Target, a SnoaL-like domain-containing protein from Pseudomonadota: MSEDNLPSPLRALKDRIEIQDVICAVTLHSDLDEPEAALALYKPGAVIDYSAVSGPESANIPVEDHRKNLAAFLPGFDKRQHQTTNFEIRVNGDEAVSRAQVRAIHTLDGEVWLVHGTYHHRLARTEQGWRITYQRADMLHQEGAHLPAVARQRVSDRAAA

Starting design, a 65-residue minibinder: SVDLDNNDPIIKRLKRILLAAVRKFGGDKKKVLAELKKIMAKDMTEDQKKKLVALFKINYFHIPF

Backbone model:
């Protein structure tokens, strides 16, 4: 048995806290109109999986395409708020997996797009801290599901002026 | 390839058709597609059908939350 391979309890706690902070910071930065700060929490080459919502062609979205889509989408809403809770986190050395629950609202002219979902993440430890390598979002419930199209049209209309 | 020029009056019209279907069926992808197929079968050129399908795909490809 080698004592050199035993992580300290403090290191394990710190890893768990940092992983939660990274996952929550993505949506917090997005909600606060800080898209570059949100995207900086993904490792280059990270993959986004929205196939549960959008179908199988959306299973392997490069983070670079995700960046372009967010710019065409999020500014069309008036306000946004995400709340992520009920974390399950497992750390194995320099890699981690997480499951969590999310509630999100986006408002547009007094209407609300409400989402209840489940996030799945894979993360890796880097020189800059923990970073997301994979993100999946599964839909549990939504209301106002027409509003994403309205938001996208709003952004498109502003660009065409 | 499909040209989706936002300033093209045809594209503007097709976007309104898509948005109306989305509003009518609460964003339900299957119901919206079924409605668009009815509209395309009735009075559209092949070029307009391609453009409407492309707009539908863009709308539903990635809806992050």

The site had two parts. The binder's C-terminal loop reached into a pocket lined by target Tyr50, Trp113, Tyr119 and their neighbors, while its first helix lay along a helical stretch of the target from His146 to Ser156. All structures and effects described here were computed, not measured.

## Step 1: F65L

The binder's last residue, Phe65, sat among target Tyr50, Val53, Val102, Trp113, Val115, Tyr119, Ala137 and Met139, its backbone hydrogen-bonded to the tyrosines. Leucine came out behind in the prediction. It kept part of that packing but lost it with Tyr50, Val102 and Tyr119, suggesting that it filled the pocket less completely.

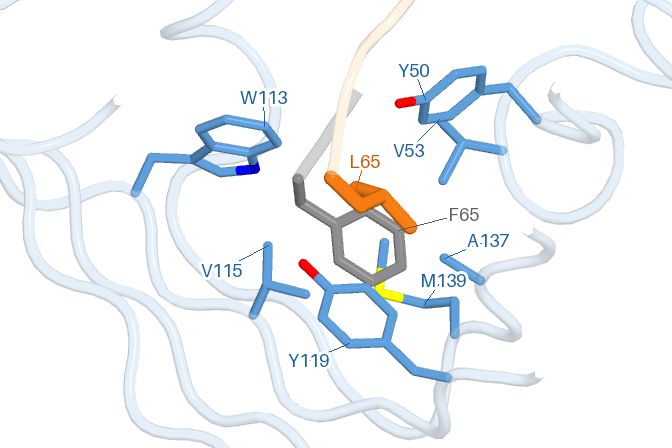
F65L, with the old side chain gray, the new one orange and target residues, including Tyr50, Trp113 and Tyr119, blue. In every panel, a dashed line is a polar contact in that particular model; the text goes by what most predictions agree on, which may be fewer bonds.

## Step 2: F61M+F65N

This step changed the pocket residue along with helix 3's Phe61, which touched target Glu57 and Ile61. The calculation disfavored the pair. The binder shifted, with Met61 against target Tyr50 and Asn65 hydrogen-bonded to target Arg67 and Gln135. Losing aromatic packing probably hurt, though the mutations' effects could not be separated.

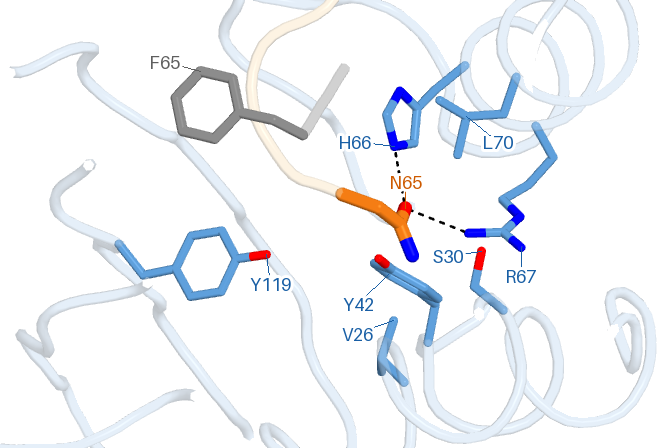
F65N near target His66, Arg67, Leu70 and Tyr119.

## Step 3: N6A+N7D

In the binder's N-terminal loop, Asn6 grazed target Ser156 and Asn7 grazed target Ala160. The double mutation fell behind the starting design in the prediction. Ala6 had no lasting contact and Asp7 remained marginal, so the contacts offered little explanation.

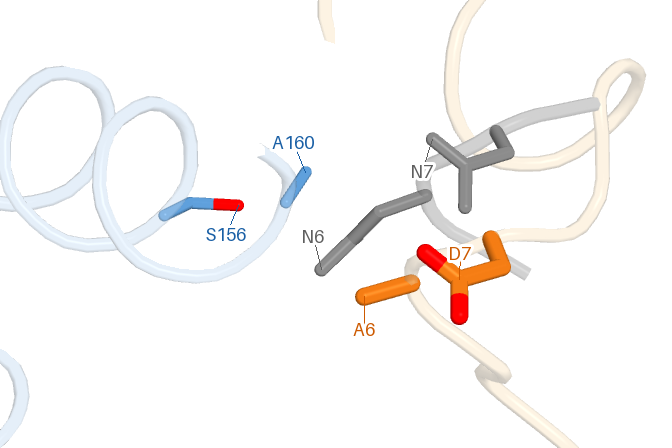
N6A+N7D beside target Ser156 and Ala160.

## Step 4: K15Q

Lys15, on helix 1, hydrogen-bonded to target Ser156. Glutamine was favored by the calculation, and this variant became the current lead. Gln15 kept that bond and both packed against and hydrogen-bonded to target Gln153. Binder Asn6 and Asn7 also engaged target Ser156 and Ala160, respectively. An amide can donate and accept hydrogen bonds, which likely suited this polar patch.

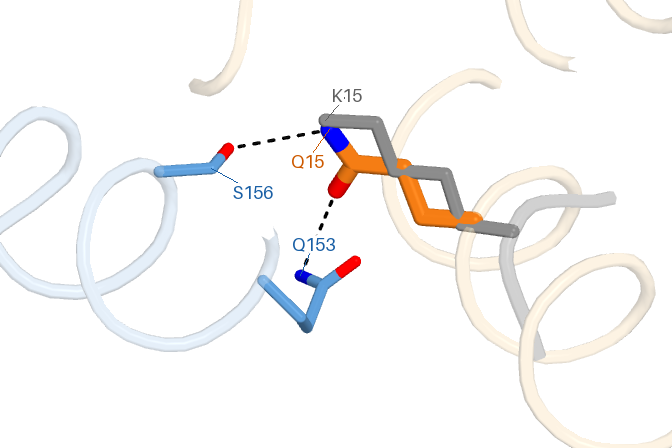
K15Q with target Gln153 and Ser156.

## Step 5: I58F

Ile58, on helix 3, rested against target Arg152. The prediction put phenylalanine behind the current lead. The ring hardly reached the arginine, perhaps because its flat, rigid shape fitted there less well than a compact branched chain.

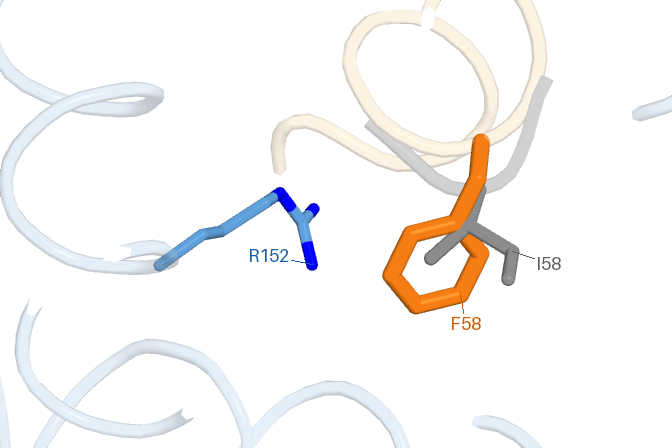
I58F next to target Arg152.

## Step 6: Q15L

This mutation replaced the binder amide that bonded to target Gln153 and Ser156 with a hydrocarbon side chain. It came out far behind in the prediction, and the binder could not be placed reliably. Leucine's inability to make those bonds was a plausible cause, but there were no trustworthy contacts to inspect.

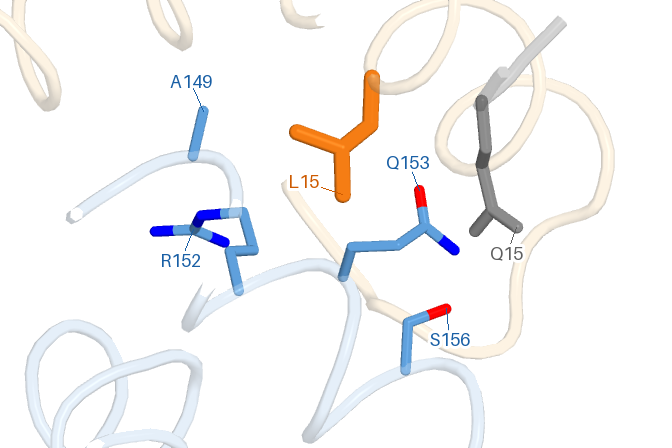
Q15L with target Ala149, Arg152, Gln153 and Ser156.

## Step 7: K29R+I63D

Lys29, on helix 2, formed a salt bridge with target Glu57 and hydrogen-bonded to the backbone of target Ser54. Ile63, in the C-terminal loop, touched target Trp113 and Pro148. The calculation strongly disfavored the combination.

Arg29 only brushed the target. Asp63 gained a salt bridge to target Arg152 and contact with Phe73, but left Trp113. Either the lost lysine interactions or a charge in greasy surroundings could have been responsible.

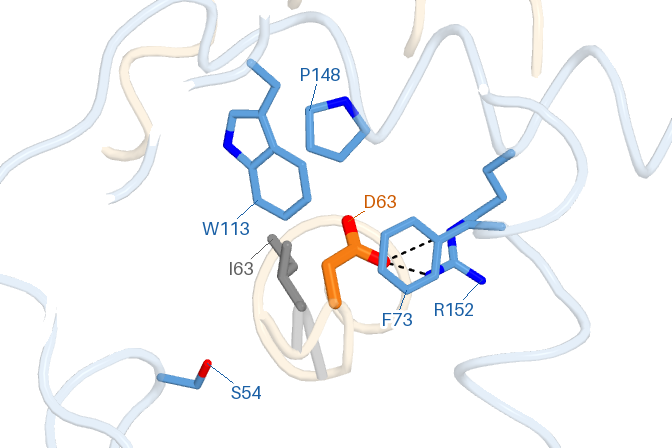
I63D among target Phe73, Trp113, Pro148 and Arg152.

## Step 8: G27T

Gly27, in the loop after helix 1, made only glancing contact with target Ala145 and His146. Threonine came out far behind in the prediction, with no dependable binding pose. The turn may have needed glycine's backbone freedom, or lacked room for a side chain.

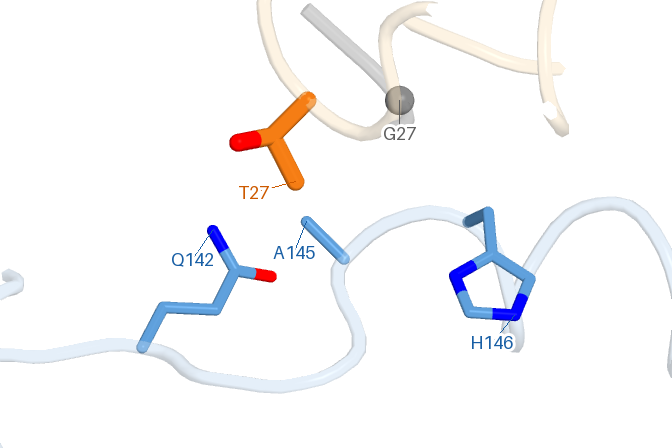
G27T laid onto the earlier design's pose, near target Gln142, Ala145 and His146.

## Step 9: G26N+Y60Q

The neighboring Gly26 also skimmed target Ala145 and His146, while helix 3's Tyr60 made a backbone hydrogen bond to target Ser54. This pair was disfavored by the calculation. Asn26 gained a hydrogen bond to His146, but Gln60 lost the one to Ser54. The gain apparently did not offset that loss or a possible strain in the loop.

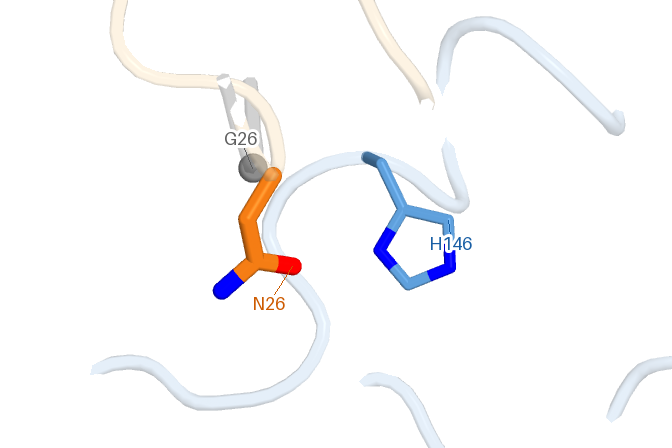
G26N beside target His146.

## Step 10: G27A+Y60W

Here Gly27, at the edge of target Ala145 and His146, acquired a methyl group, and Tyr60, bonded to target Ser54, acquired a larger ring. The prediction left the variant far behind. Trp60 kept the backbone bond and Ala27 stayed peripheral, while binder Asn59 lost contact with target Ala149. A need for glycine would fit both this result and step 8, although tryptophan may have contributed.

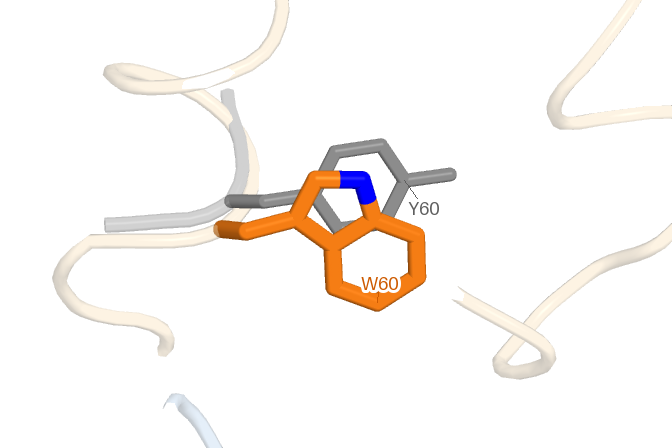
Y60W, with no target residue close enough to be drawn.

## Step 11: I63L

Binder Ile63, lying against target Trp113 and Pro148, was exchanged for its isomer. The calculation disfavored leucine. It kept those partners and added target Val53, so the contacts did not explain the result. Isoleucine's branching near the backbone may have suited the loop better.

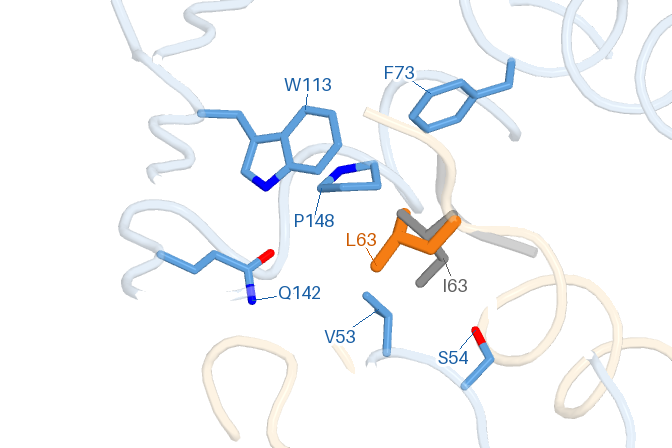
I63L with target Val53, Trp113 and Pro148.

## Step 12: Q15M

Binder Gln15, hydrogen-bonded to target Gln153 and Ser156, gave way to a nonpolar chain of similar length. Methionine came out behind in the prediction. It still packed against Gln153 but made neither bond, and binder Tyr60 lost its bond to target Ser54. Together with the lysine and leucine results, this suggested that the amide mattered beyond simply filling space.

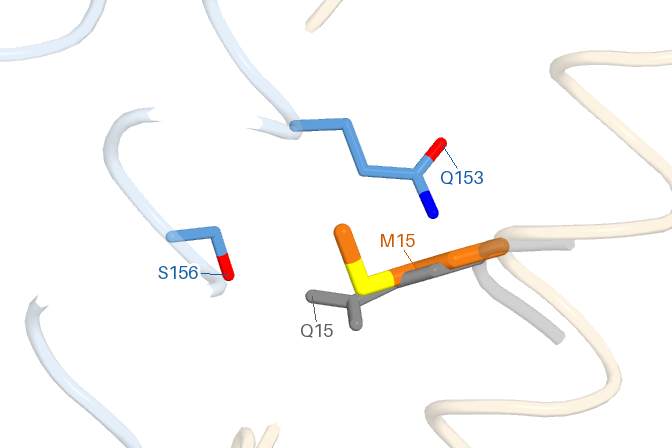
Q15M beside target Gln153 and Ser156.

## Step 13: F65N

Binder Phe65, buried among the target's aromatic and aliphatic pocket residues, now became asparagine with no accompanying mutation. The calculation heavily disfavored it. The binder moved, Asn65 hydrogen-bonded to target His66, Arg67 and Gln135, and even the distant binder Gln15 lost its bond to target Gln153. New contacts from helix 3 did not compensate, so the ring probably anchored the whole pose.

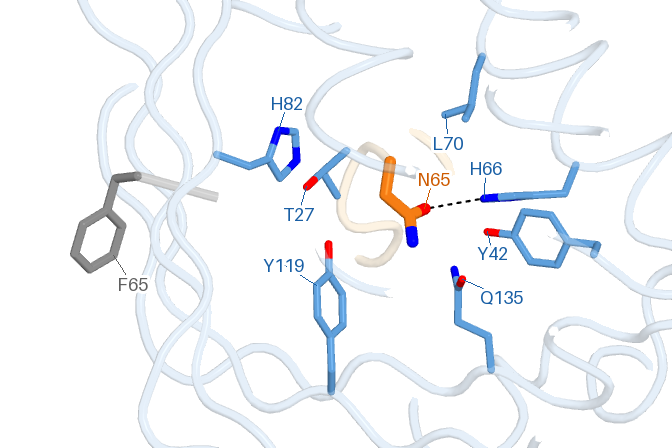
F65N, with the old binder laid onto the new pose, near target His66, Tyr119 and Gln135.

## Step 14: K29G

This mutation removed the helix 2 side chain that reached target Glu57 and the Ser54 backbone. The variant landed far behind the current lead in the prediction. Gly29 made no persistent contact, and binder Phe65 lost its bond to target Tyr50 and its packing with Val53 and Trp113. Lysine may have steadied the pocket rim, and glycine may also have weakened the helix.

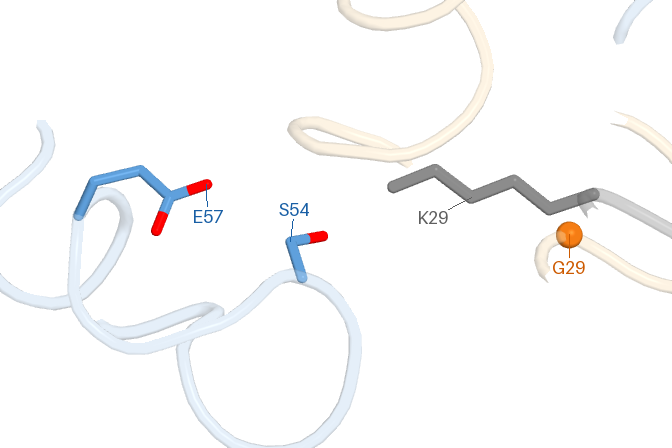
K29G with target Ser54 and Glu57.

## Step 15: N6I+H62W

Binder Asn6 hydrogen-bonded to target Ser156. His62, in the C-terminal loop, nestled among target Tyr50, Ile61, His66 and Asn69, its side chain bonded to His66. The two mutations were strongly disfavored by the calculation.

Ile6 touched target Ala159 instead, Trp62 lost His66, and binder Phe65 lost its Tyr50 bond and Trp113 packing in the target pocket. The bulky indole may have displaced the loop, but its effect was not isolated.

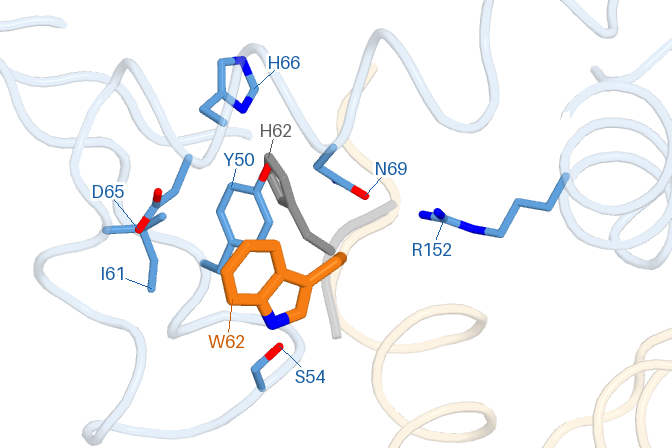
H62W among target Tyr50, Ile61, His66, Asn69 and Arg152.

## Step 16: N7L+I63M

Binder Asn7 leaned on target Ala160, and Ile63 on target Trp113 and Pro148. In the prediction, this pair came out far behind. Leu7 retained its partner, whereas Met63 kept only Pro148, and binder Phe65 slipped away from target Val53 and Trp113. That made disturbed pocket packing a likely cause, without clearing Leu7.

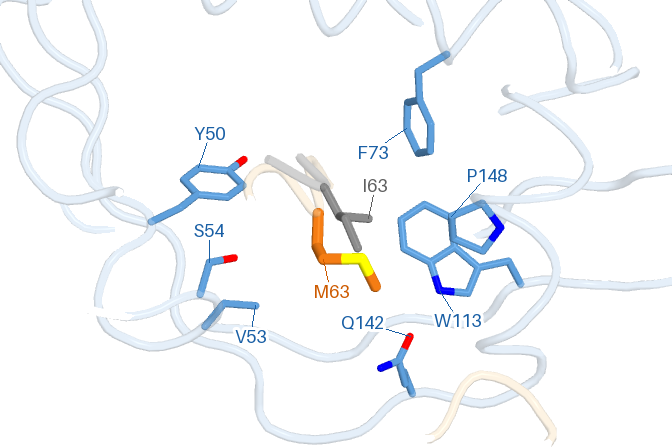
I63M near target Val53, Trp113 and Pro148.

## Step 17: P64A

Pro64, just before the binder's terminal phenylalanine, touched target Tyr50, His66, Leu70 and Phe73. Alanine came out ahead in the prediction and joined K15Q in the current lead.

Ala64 touched only Tyr50, while binder His62 switched from a backbone to a side-chain hydrogen bond with target Asn69. The reduced packing did not explain the gain. Releasing proline's backbone constraint may have let the loop settle more comfortably.

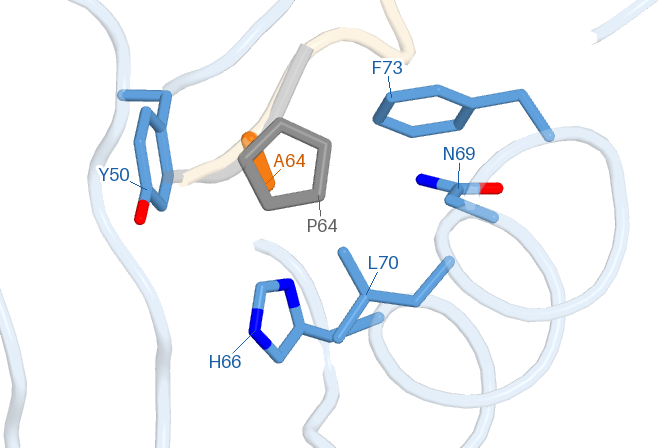
P64A with target Tyr50, His66, Asn69, Leu70 and Phe73.

## Step 18: N7K+F61Y

Binder Asn7 now contacted target Ala160 and Ala161. Phe61 lay against target Glu57 and made a backbone hydrogen bond to Ser58. The calculation favored the pair, and both mutations entered the current lead.

Tyr61 kept the same partners, Lys7 retained Ala160, and binder Asn6 gained contact with target Ala160 and a bond to the Ser156 backbone. Lysine may have suited the negative end of the target helix, or tyrosine the polar rim, but neither could be credited alone.

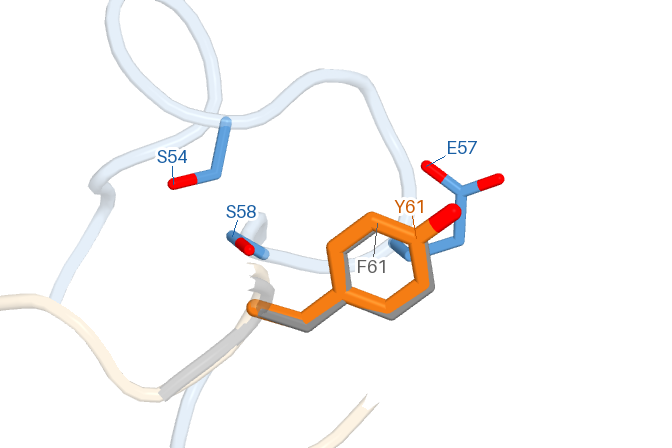
F61Y beside target Ser54, Glu57 and Ser58.

## Step 19: R23P+A64F

Arg23, on helix 1, lightly brushed target His146 and Val150, and binder Ala64 touched target Tyr50. The variant came out far behind in the prediction, and no reliable complex emerged. Proline could have disrupted the helix, phenylalanine could have crowded the pocket, or both.

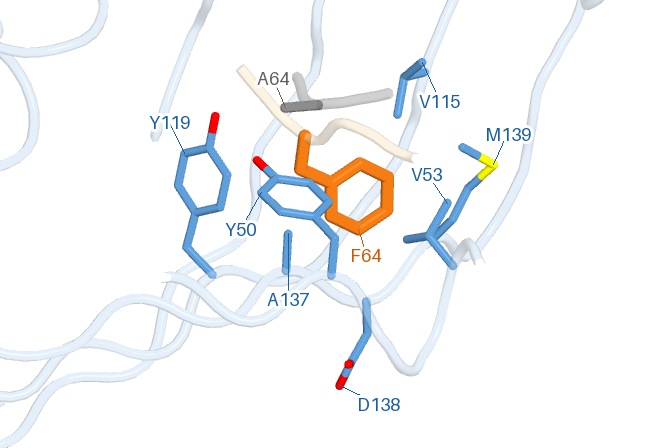
A64F laid onto the earlier design's pose, near target Tyr50, Val53, Tyr119 and Met139.

## The final design

The best design carried N7K+K15Q+F61Y+P64A. It came out far ahead of the start in the prediction, with a confidently modelled interface.

Final sequence: SVDLDNKDPIIKRLQRILLAAVRKFGGDKKKVLAELKKIMAKDMTEDQKKKLVALFKINYYHIAF

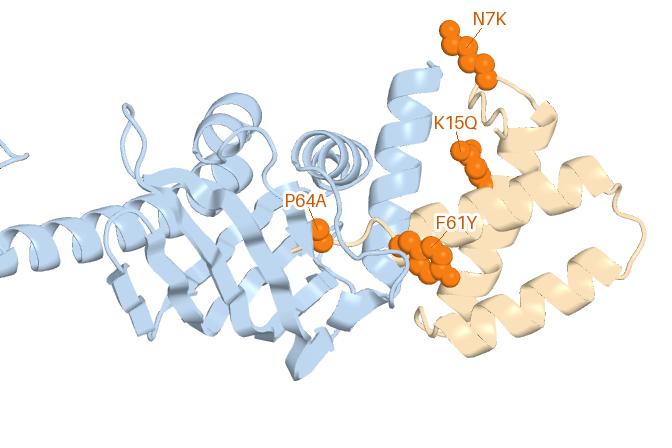
The final complex, with the target pale blue, the binder pale orange and the side chains changed by N7K+K15Q+F61Y+P64A as orange spheres.

## What the predictions favored

In the target's hydrophobic pocket, the predictions favored an aromatic anchor at binder position 65, where phenylalanine beat both leucine and asparagine. The loop leading to it did best with a branched hydrophobic Ile63, a small Ala64 and a hydrogen-bonding His62, although His62 was never changed alone.

Along the target helix, they favored an amide at binder position 15 to engage target Gln153 and Ser156, and compact isoleucine at binder position 58 against target Arg152. Binder Leu19 and Val22 supplied nonpolar packing around target Ala149 but were never varied. At the pocket rim, the calculation preferred to keep binder Lys29, even though its salt bridge to target Glu57 was not among the final contacts. Binder Lys7 and Tyr61 were supported only as a pair.

The changes to avoid, by these predictions, were a smaller or polar pocket anchor, a nonpolar residue at binder position 15, removal of the Lys29 side chain, and probably any side chain at Gly27. Extra contacts alone were a poor guide: binder Leu63 added a partner and was disfavored, while Ala64 gave up packing and came out ahead.